The target is a DUF6194 family protein from Skermanella.

Target sequence: MDTCAEVRVIPRPGQDEYFYNPEDCLEQGTHMATLKRKDGKSDKGSRLDRKGLFRLDLGVPRETYVELFGRLRKIPSKGGVIAGPWDFTMIDTLMPHPSYGWDGWVSVIIPSAKTFQEECRPLIGLAHGRAVARFDERAGKNVSG

Starting minibinder: MSKKKKKKKEEKEERRNELKEKIMYYLIALGEDIPNDVWDSEDIEILEKALEELKRKYERRERRRR

This is the structural model for those sequences.
Amino acid sequence: MDTCAEVRVIPRPGQDEYFYNPEDCLEQGTHMATLKRKDGKSDKGSRLDRKGLFRLDLGVPRETYVELFGRLRKIPSKGGVIAGPWDFTMIDTLMPHPSYGWDGWVSVIIPSAKTFQEECRPLIGLAHGRAVARFDERAGKNVSG
Amino acid sequence: MSKKKKKKKEEKEERRNELKEKIMYYLIALGEDIPNDVWDSEDIEILEKALEELKRKYERRERRRR
Repeated sequence: MDTCAEVRVIPRPGQDEYFYNPEDCLEQGTHMATLKRKDGKSDKGSRLDRKGLFRLDLGVPRETYVELFGRLRKIPSKGGVIAGPWDFTMIDTLMPHPSYGWDGWVSVIIPSAKTFQEECRPLIGLAHGRAVARFDERAGKNVSG
Repeated sequence: MSKKKKKKKEEKEERRNELKEKIMYYLIALGEDIPNDVWDSEDIEILEKALEELKRKYERRERRRR
């Protein structure tokens, strides 16, 4: 199975966003992953404005997230980070997304080759699958198969 | 380490990470992996070559998709 099937990349200021969008059927499709180079207004927990950093963000299925980190955390206050024991500025460490860890997002700043191959690559496949499932629900296709 | 030497080392590390970010973009887009010794290389030229190879592969794939 091609885990990159129908993936479109949309460049934004300070980041590239990856969407599952077969035949460009929806305006942007379903957000699956982000490569982020700079802090955003509501996403500053990793302090990406330090020089030369990037963070890989992946939206993984709920059961995958729970297996990795336990229950989903509560939505943080605006501009804040989820509660938990994590230092969101650490590199090469898979952890919940500091701002969106309540919605099954995980992140890693500057993954090593080992982390990318052993952890990120399988999670990219799961993020694609989640994006496909969510796309089908939004487009009404999940009822017809 | 002198201030000048520390700044130059930081600029090289920034450049390596900028190249890694661009390489990661293509790895995700193509669904590919990269050898550890290439990814962890201290040699900027090795990373630049890897990026160029991935760009060419991506361009070929995009032409076939059209």

All structures and binding outcomes here are computed predictions, not measurements.

## Mutant 1: N17S

In the binder's first helix, N17 touches target I110 and hydrogen-bonds to the backbone of target G52. What does N17S do?

Result: The mutant is predicted to bind worse, so the starting design remains the parent. Serine keeps the bond and leans on G52, but seems too short to reach I110.

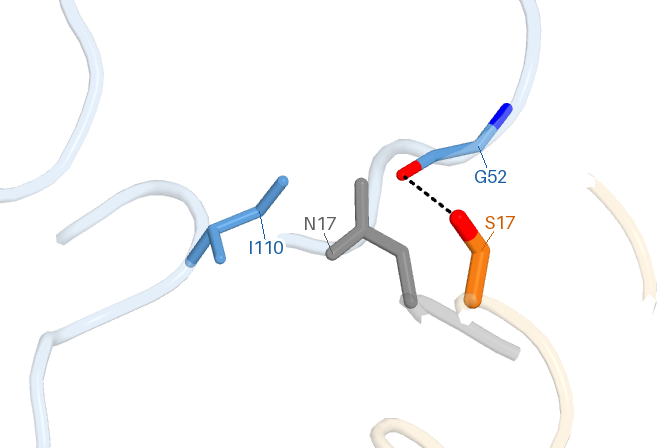
N17S, with the old side chain gray, the new one orange, and target G52 and I110 blue. In every panel, a dashed line is a polar contact in that particular model; some don't hold up in repeat predictions, and the text doesn't count them.

## Mutant 2: E21N and Y25F

On the same helix, E21 meets target F54 and forms a salt bridge with R37, near the acidic D16. Binder Y25 touches target V9 and D16 and makes a backbone hydrogen bond with Y18. What follows from E21N with Y25F?

Result: Predicted binding is better, and this becomes the parent. The salt bridge goes, but both positions keep their packing. Relief of repulsion from D16 may help, as may a less polar ring beside V9; neither mutation is tested alone.

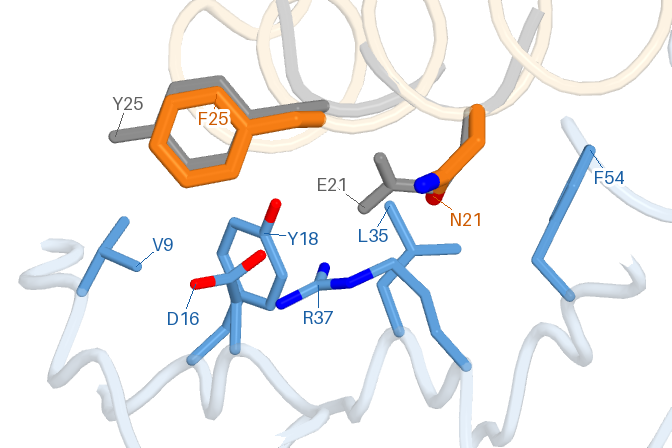
E21N and Y25F near target V9, D16, Y18, R37 and F54.

## Mutant 3: N21L and D40N

Binder N21 rests against target R37 and F54, while D40, in the second helix, grazes target A113. How do N21L and D40N fare?

Result: The pair is predicted to bind far worse. Both positions keep their neighbors, so the contacts leave the drop unexplained.

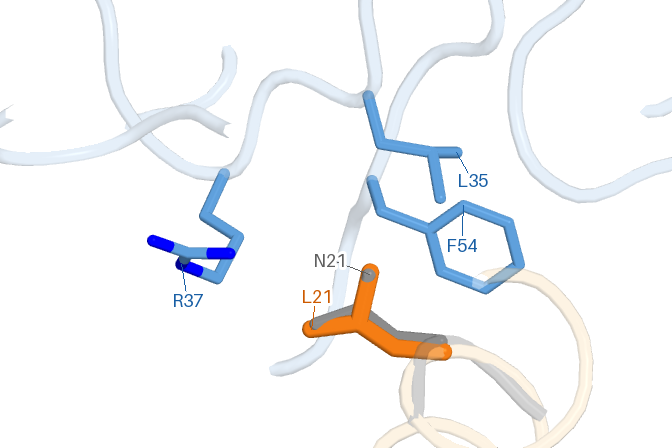
N21L beside target L35, R37 and F54.

## Mutant 4: K9E

K9, early in the first helix, has no lasting contact with the target. Does reversing its charge with K9E matter?

Result: Predicted binding is about the same, and the parent stays. Glutamate also lacks a steady partner, probably lying too far from the interface to matter.

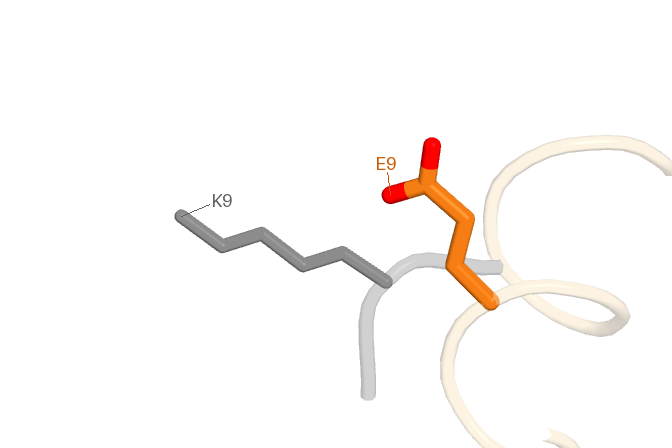
K9E, with no target residue near enough to draw.

## Mutant 5: M24I and L27I

In the first helix, M24 contacts target L35, F54 and F116, and binder L27 also meets F116. What if M24I and L27I put isoleucine at both?

Result: Binding is predicted to be far worse. Those contacts survive, and I24 even adds target P111. Branching near the backbone may suit this helix poorly, but the contacts show no clear cause.

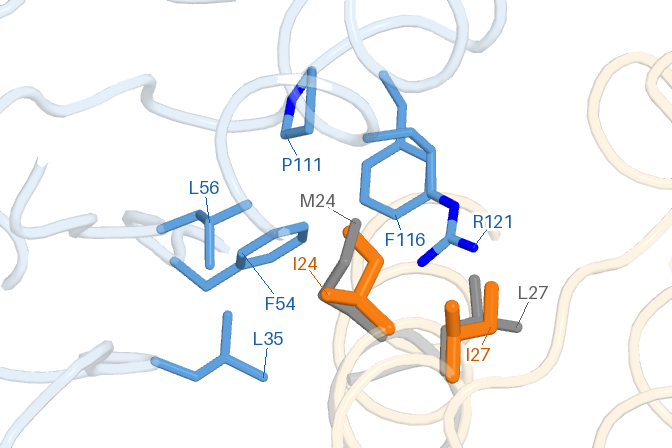
M24I and L27I among target L35, F54, P111 and F116.

## Mutant 6: D33E and D40N

The binder's loop residue D33 touches target Q117, and its D40 skims target A113. What comes of D33E with D40N?

Result: The prediction hardly moves, and neither is kept. E33 gains a salt bridge with target R121, perhaps offset by binder N36 losing its hydrogen bond to Q117. Since D40N is tolerated here, N21L looks the likelier culprit in mutant 3.

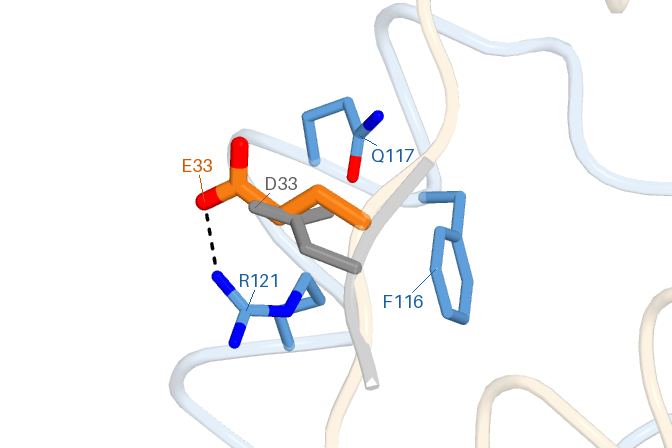
D33E near target F116, Q117 and R121.

## Mutant 7: I28Q

I28, late in the first helix, lies against target Y18. How does the polar substitution I28Q fare?

Result: It is predicted to bind far worse, with no reliable placement on the target. This position probably needs a nonpolar side chain.

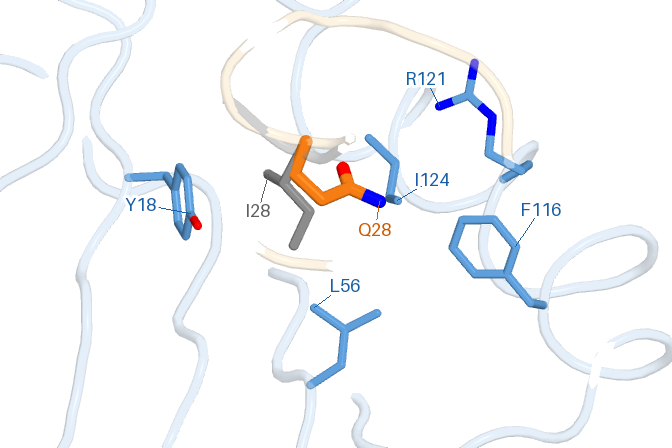
I28Q laid onto the parent's pose, near target Y18, L56, F116 and I124.

## Mutant 8: I28W

What if I28W offers target Y18 a large aromatic ring in place of that isoleucine?

Result: Again predicted binding is far worse, and the pose is uncertain. Hydrophobicity alone seems insufficient, as tryptophan is probably too bulky.

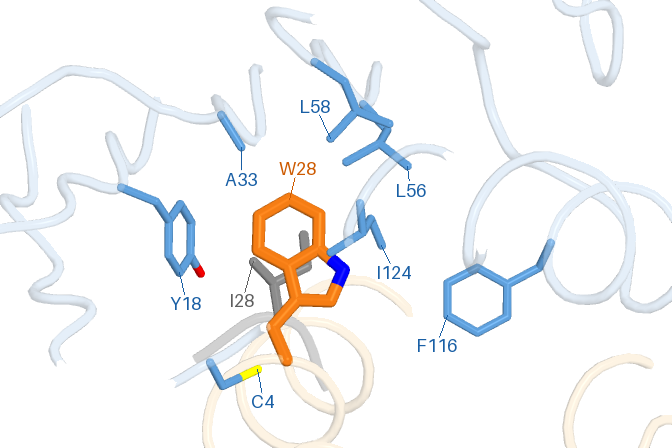
I28W among target Y18, L56, F116 and I124.

## Mutant 9: N17S and K20L

Along the first helix, N17 touches target I110 and K20 lies against target F54. What do N17S and K20L do together?

Result: They are predicted to bind worse. S17 again trades I110 for target G52, while L20 keeps F54. The earlier N17S mutant suggests that serine could account for the loss.

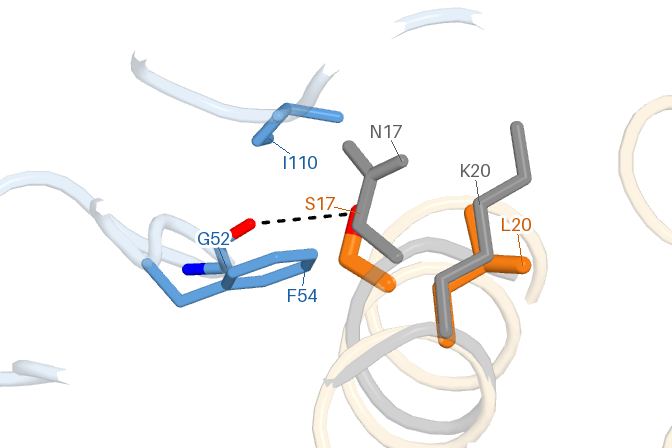
N17S and K20L beside target G52, F54 and I110.

## Mutant 10: M24P

Binder M24 reaches target L35, F54 and F116. What happens with M24P?

Result: Modelled binding is far worse. Proline retains only F54 and, lacking a backbone amide hydrogen, probably disturbs the helix too.

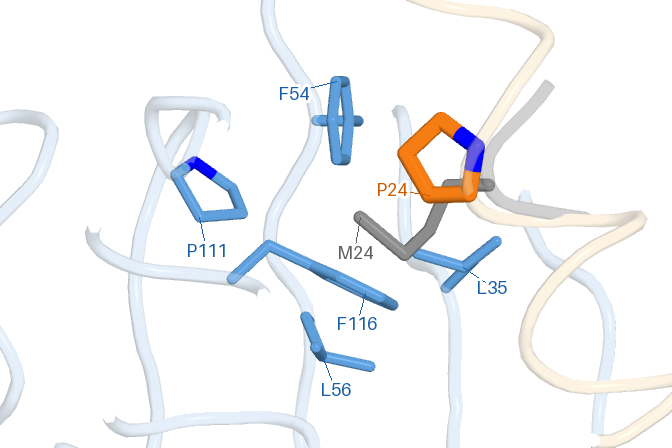
M24P near target L35, F54 and F116.

## Mutant 11: W39F

In the second helix, W39 covers target S112 and A113 and hydrogen-bonds to the backbone of P111. How does W39F change things?

Result: This mutant is predicted to bind better and becomes the parent. F39 loses the bond but keeps S112 and A113, while binder M24 gains target L56 and P111. The smaller ring may let the neighboring surfaces settle closer.

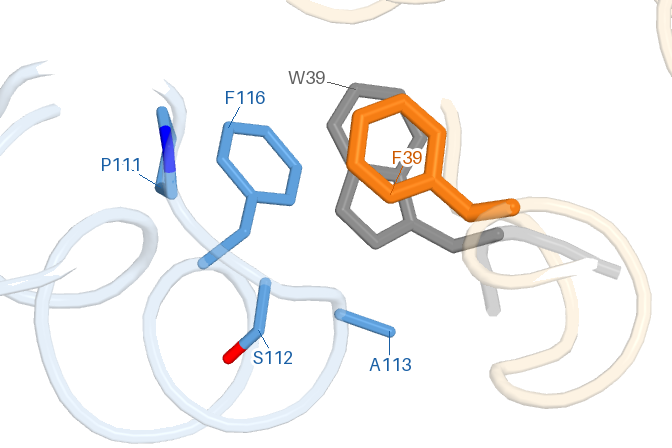
W39F beside target P111, S112, A113 and F116.

## Mutant 12: L27K and E32K

Binder L27 touches target F116, and E32, in the binder's loop, makes a backbone hydrogen bond with target R121. What is the effect of L27K with E32K?

Result: The prediction is for far worse binding. K27 stays by F116, but K32 lets go, and binder I34 loses its backbone bond with target Q117. Positive charge plausibly suits neither the hydrophobic patch nor the vicinity of R121.

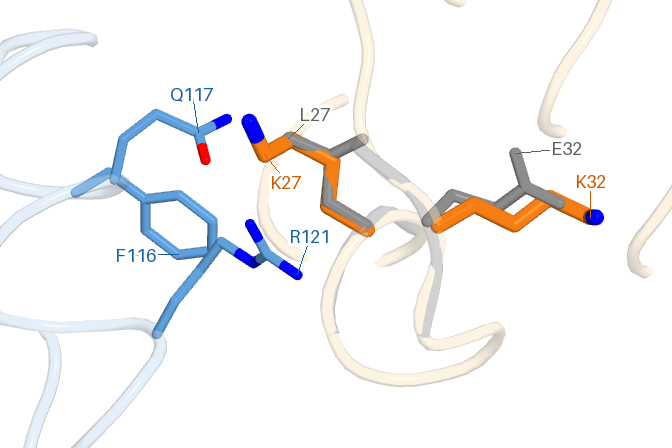
L27K and E32K near target F116, Q117 and R121.

## Mutant 13: F25W

Binder F25 meets target V9 and D16, with a backbone bond to Y18. Does enlarging the ring through F25W make a difference?

Result: Predicted binding is essentially unchanged, so F25 stays. Tryptophan preserves these contacts and adds target L35, suggesting spare room but little reward for filling it.

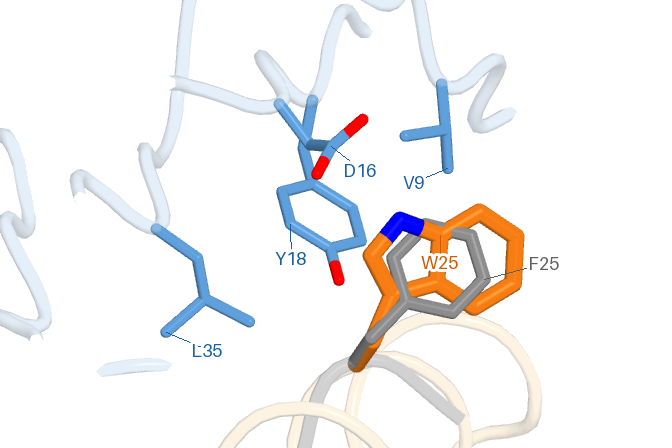
F25W among target V9, D16, Y18 and L35.

## Mutant 14: M24R

Binder M24 now nestles among target L35, L56, P111 and F116. What about M24R, another long, flexible side chain?

Result: It is predicted to bind far worse, and no trustworthy pose emerges. Burying a charge among nonpolar residues is the likely cost.

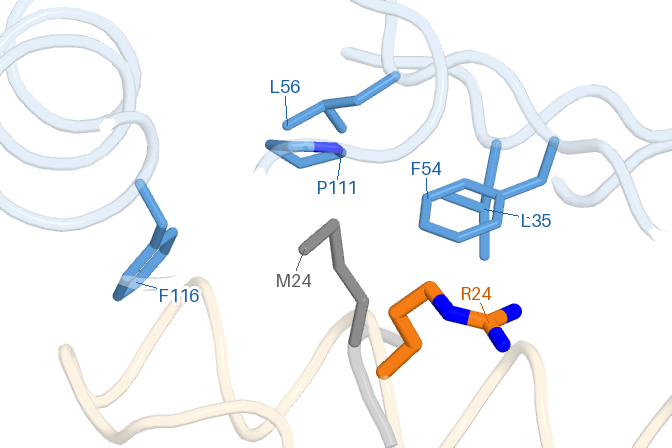
M24R near target L35, L56, P111 and F116.

## Mutant 15: D40F

In this parent, D40 touches target A113 and hydrogen-bonds to its backbone. Where does D40F lead?

Result: Computed binding is far worse. The ring spreads over target P111, S112 and A113 but cannot make the bond, and binder F39 loses S112. It may be crowding its neighbor.

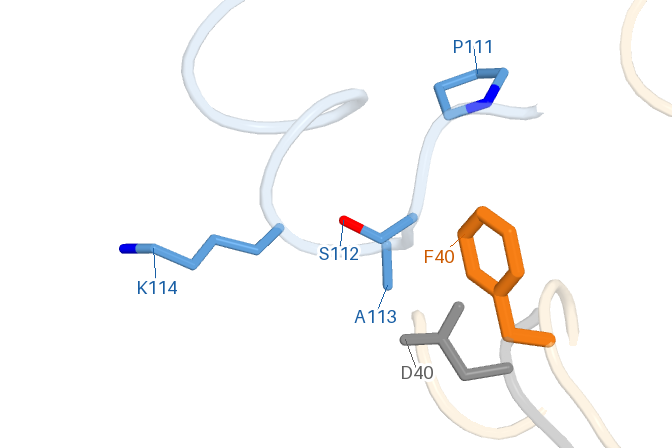
D40F beside target P111, S112, A113 and K114.

## Mutant 16: K20M and M24F

Binder K20 meets target F54, while binder M24 contacts target L35, L56, P111 and F116. How do K20M and M24F compare?

Result: Together they are predicted to bind worse. M20 keeps F54, and F24 exchanges L56 for F54. A rigid ring may fit less well than methionine, though either mutation could be responsible.

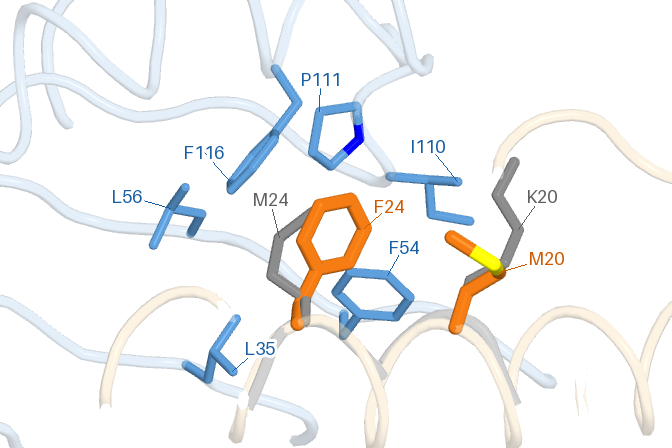
K20M and M24F among target L35, F54, L56, P111 and F116.

## Mutant 17: N17D and I28V

Binder N17 now touches target G52, and binder I28 reaches target Y18, L35, L56, F116 and I124. What do N17D and I28V bring?

Result: Predicted binding is worse. D17 keeps G52, but V28 retains only Y18 and L56. Valine probably underfills the pocket, although the new charge at 17 may contribute.

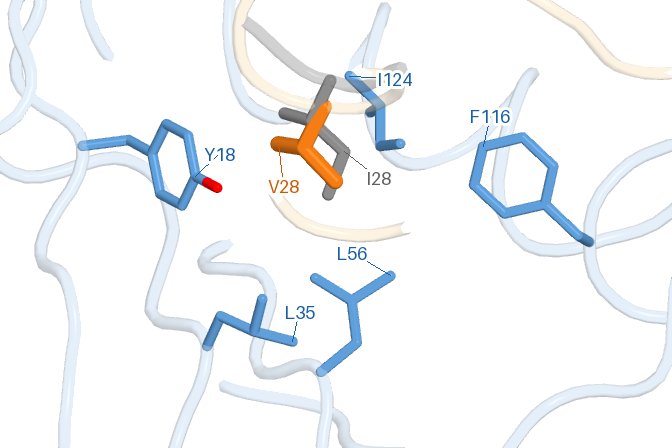
I28V among target Y18, L35, L56, F116 and I124.

## What the predictions favor

The best design carries E21N, Y25F and W39F, and is predicted to bind better than the start, with a confidently modelled interface.

Final sequence: MSKKKKKKKEEKEERRNELKNKIMFYLIALGEDIPNDVFDSEDIEILEKALEELKRKYERRERRRR

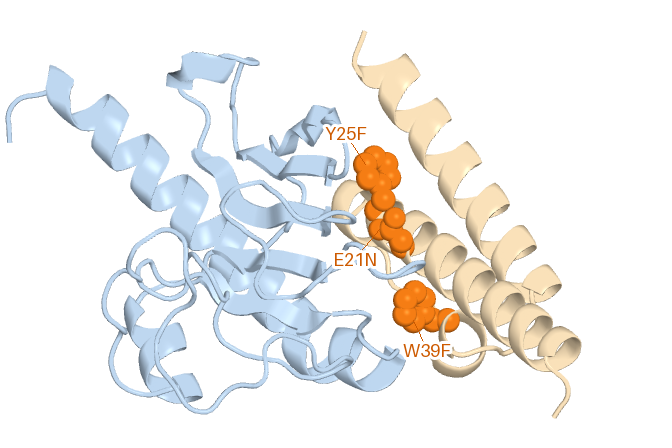
The final complex, with the target pale blue, the binder pale orange and the mutated side chains as orange spheres.

The predictions favor a first helix that closely fits the target's hydrophobic patch around L35, L56 and F116, using flexible methionine at 24, isoleucine at 28 and leucine beside them at 27. Binder position 25 accepts either phenylalanine or tryptophan, and asparagine is the favored choice at 17 and, less certainly, at 21.

In the binder's loop, acidic residues appear to suit target R121. In its second helix, phenylalanine at 39 and a small polar residue at 40 suit the surface around target A113. The changes to avoid are proline or arginine at 24, glutamine or tryptophan at 28, a bulky ring at 40, and the pairs M24I with L27I, L27K with E32K, and N21L with D40N.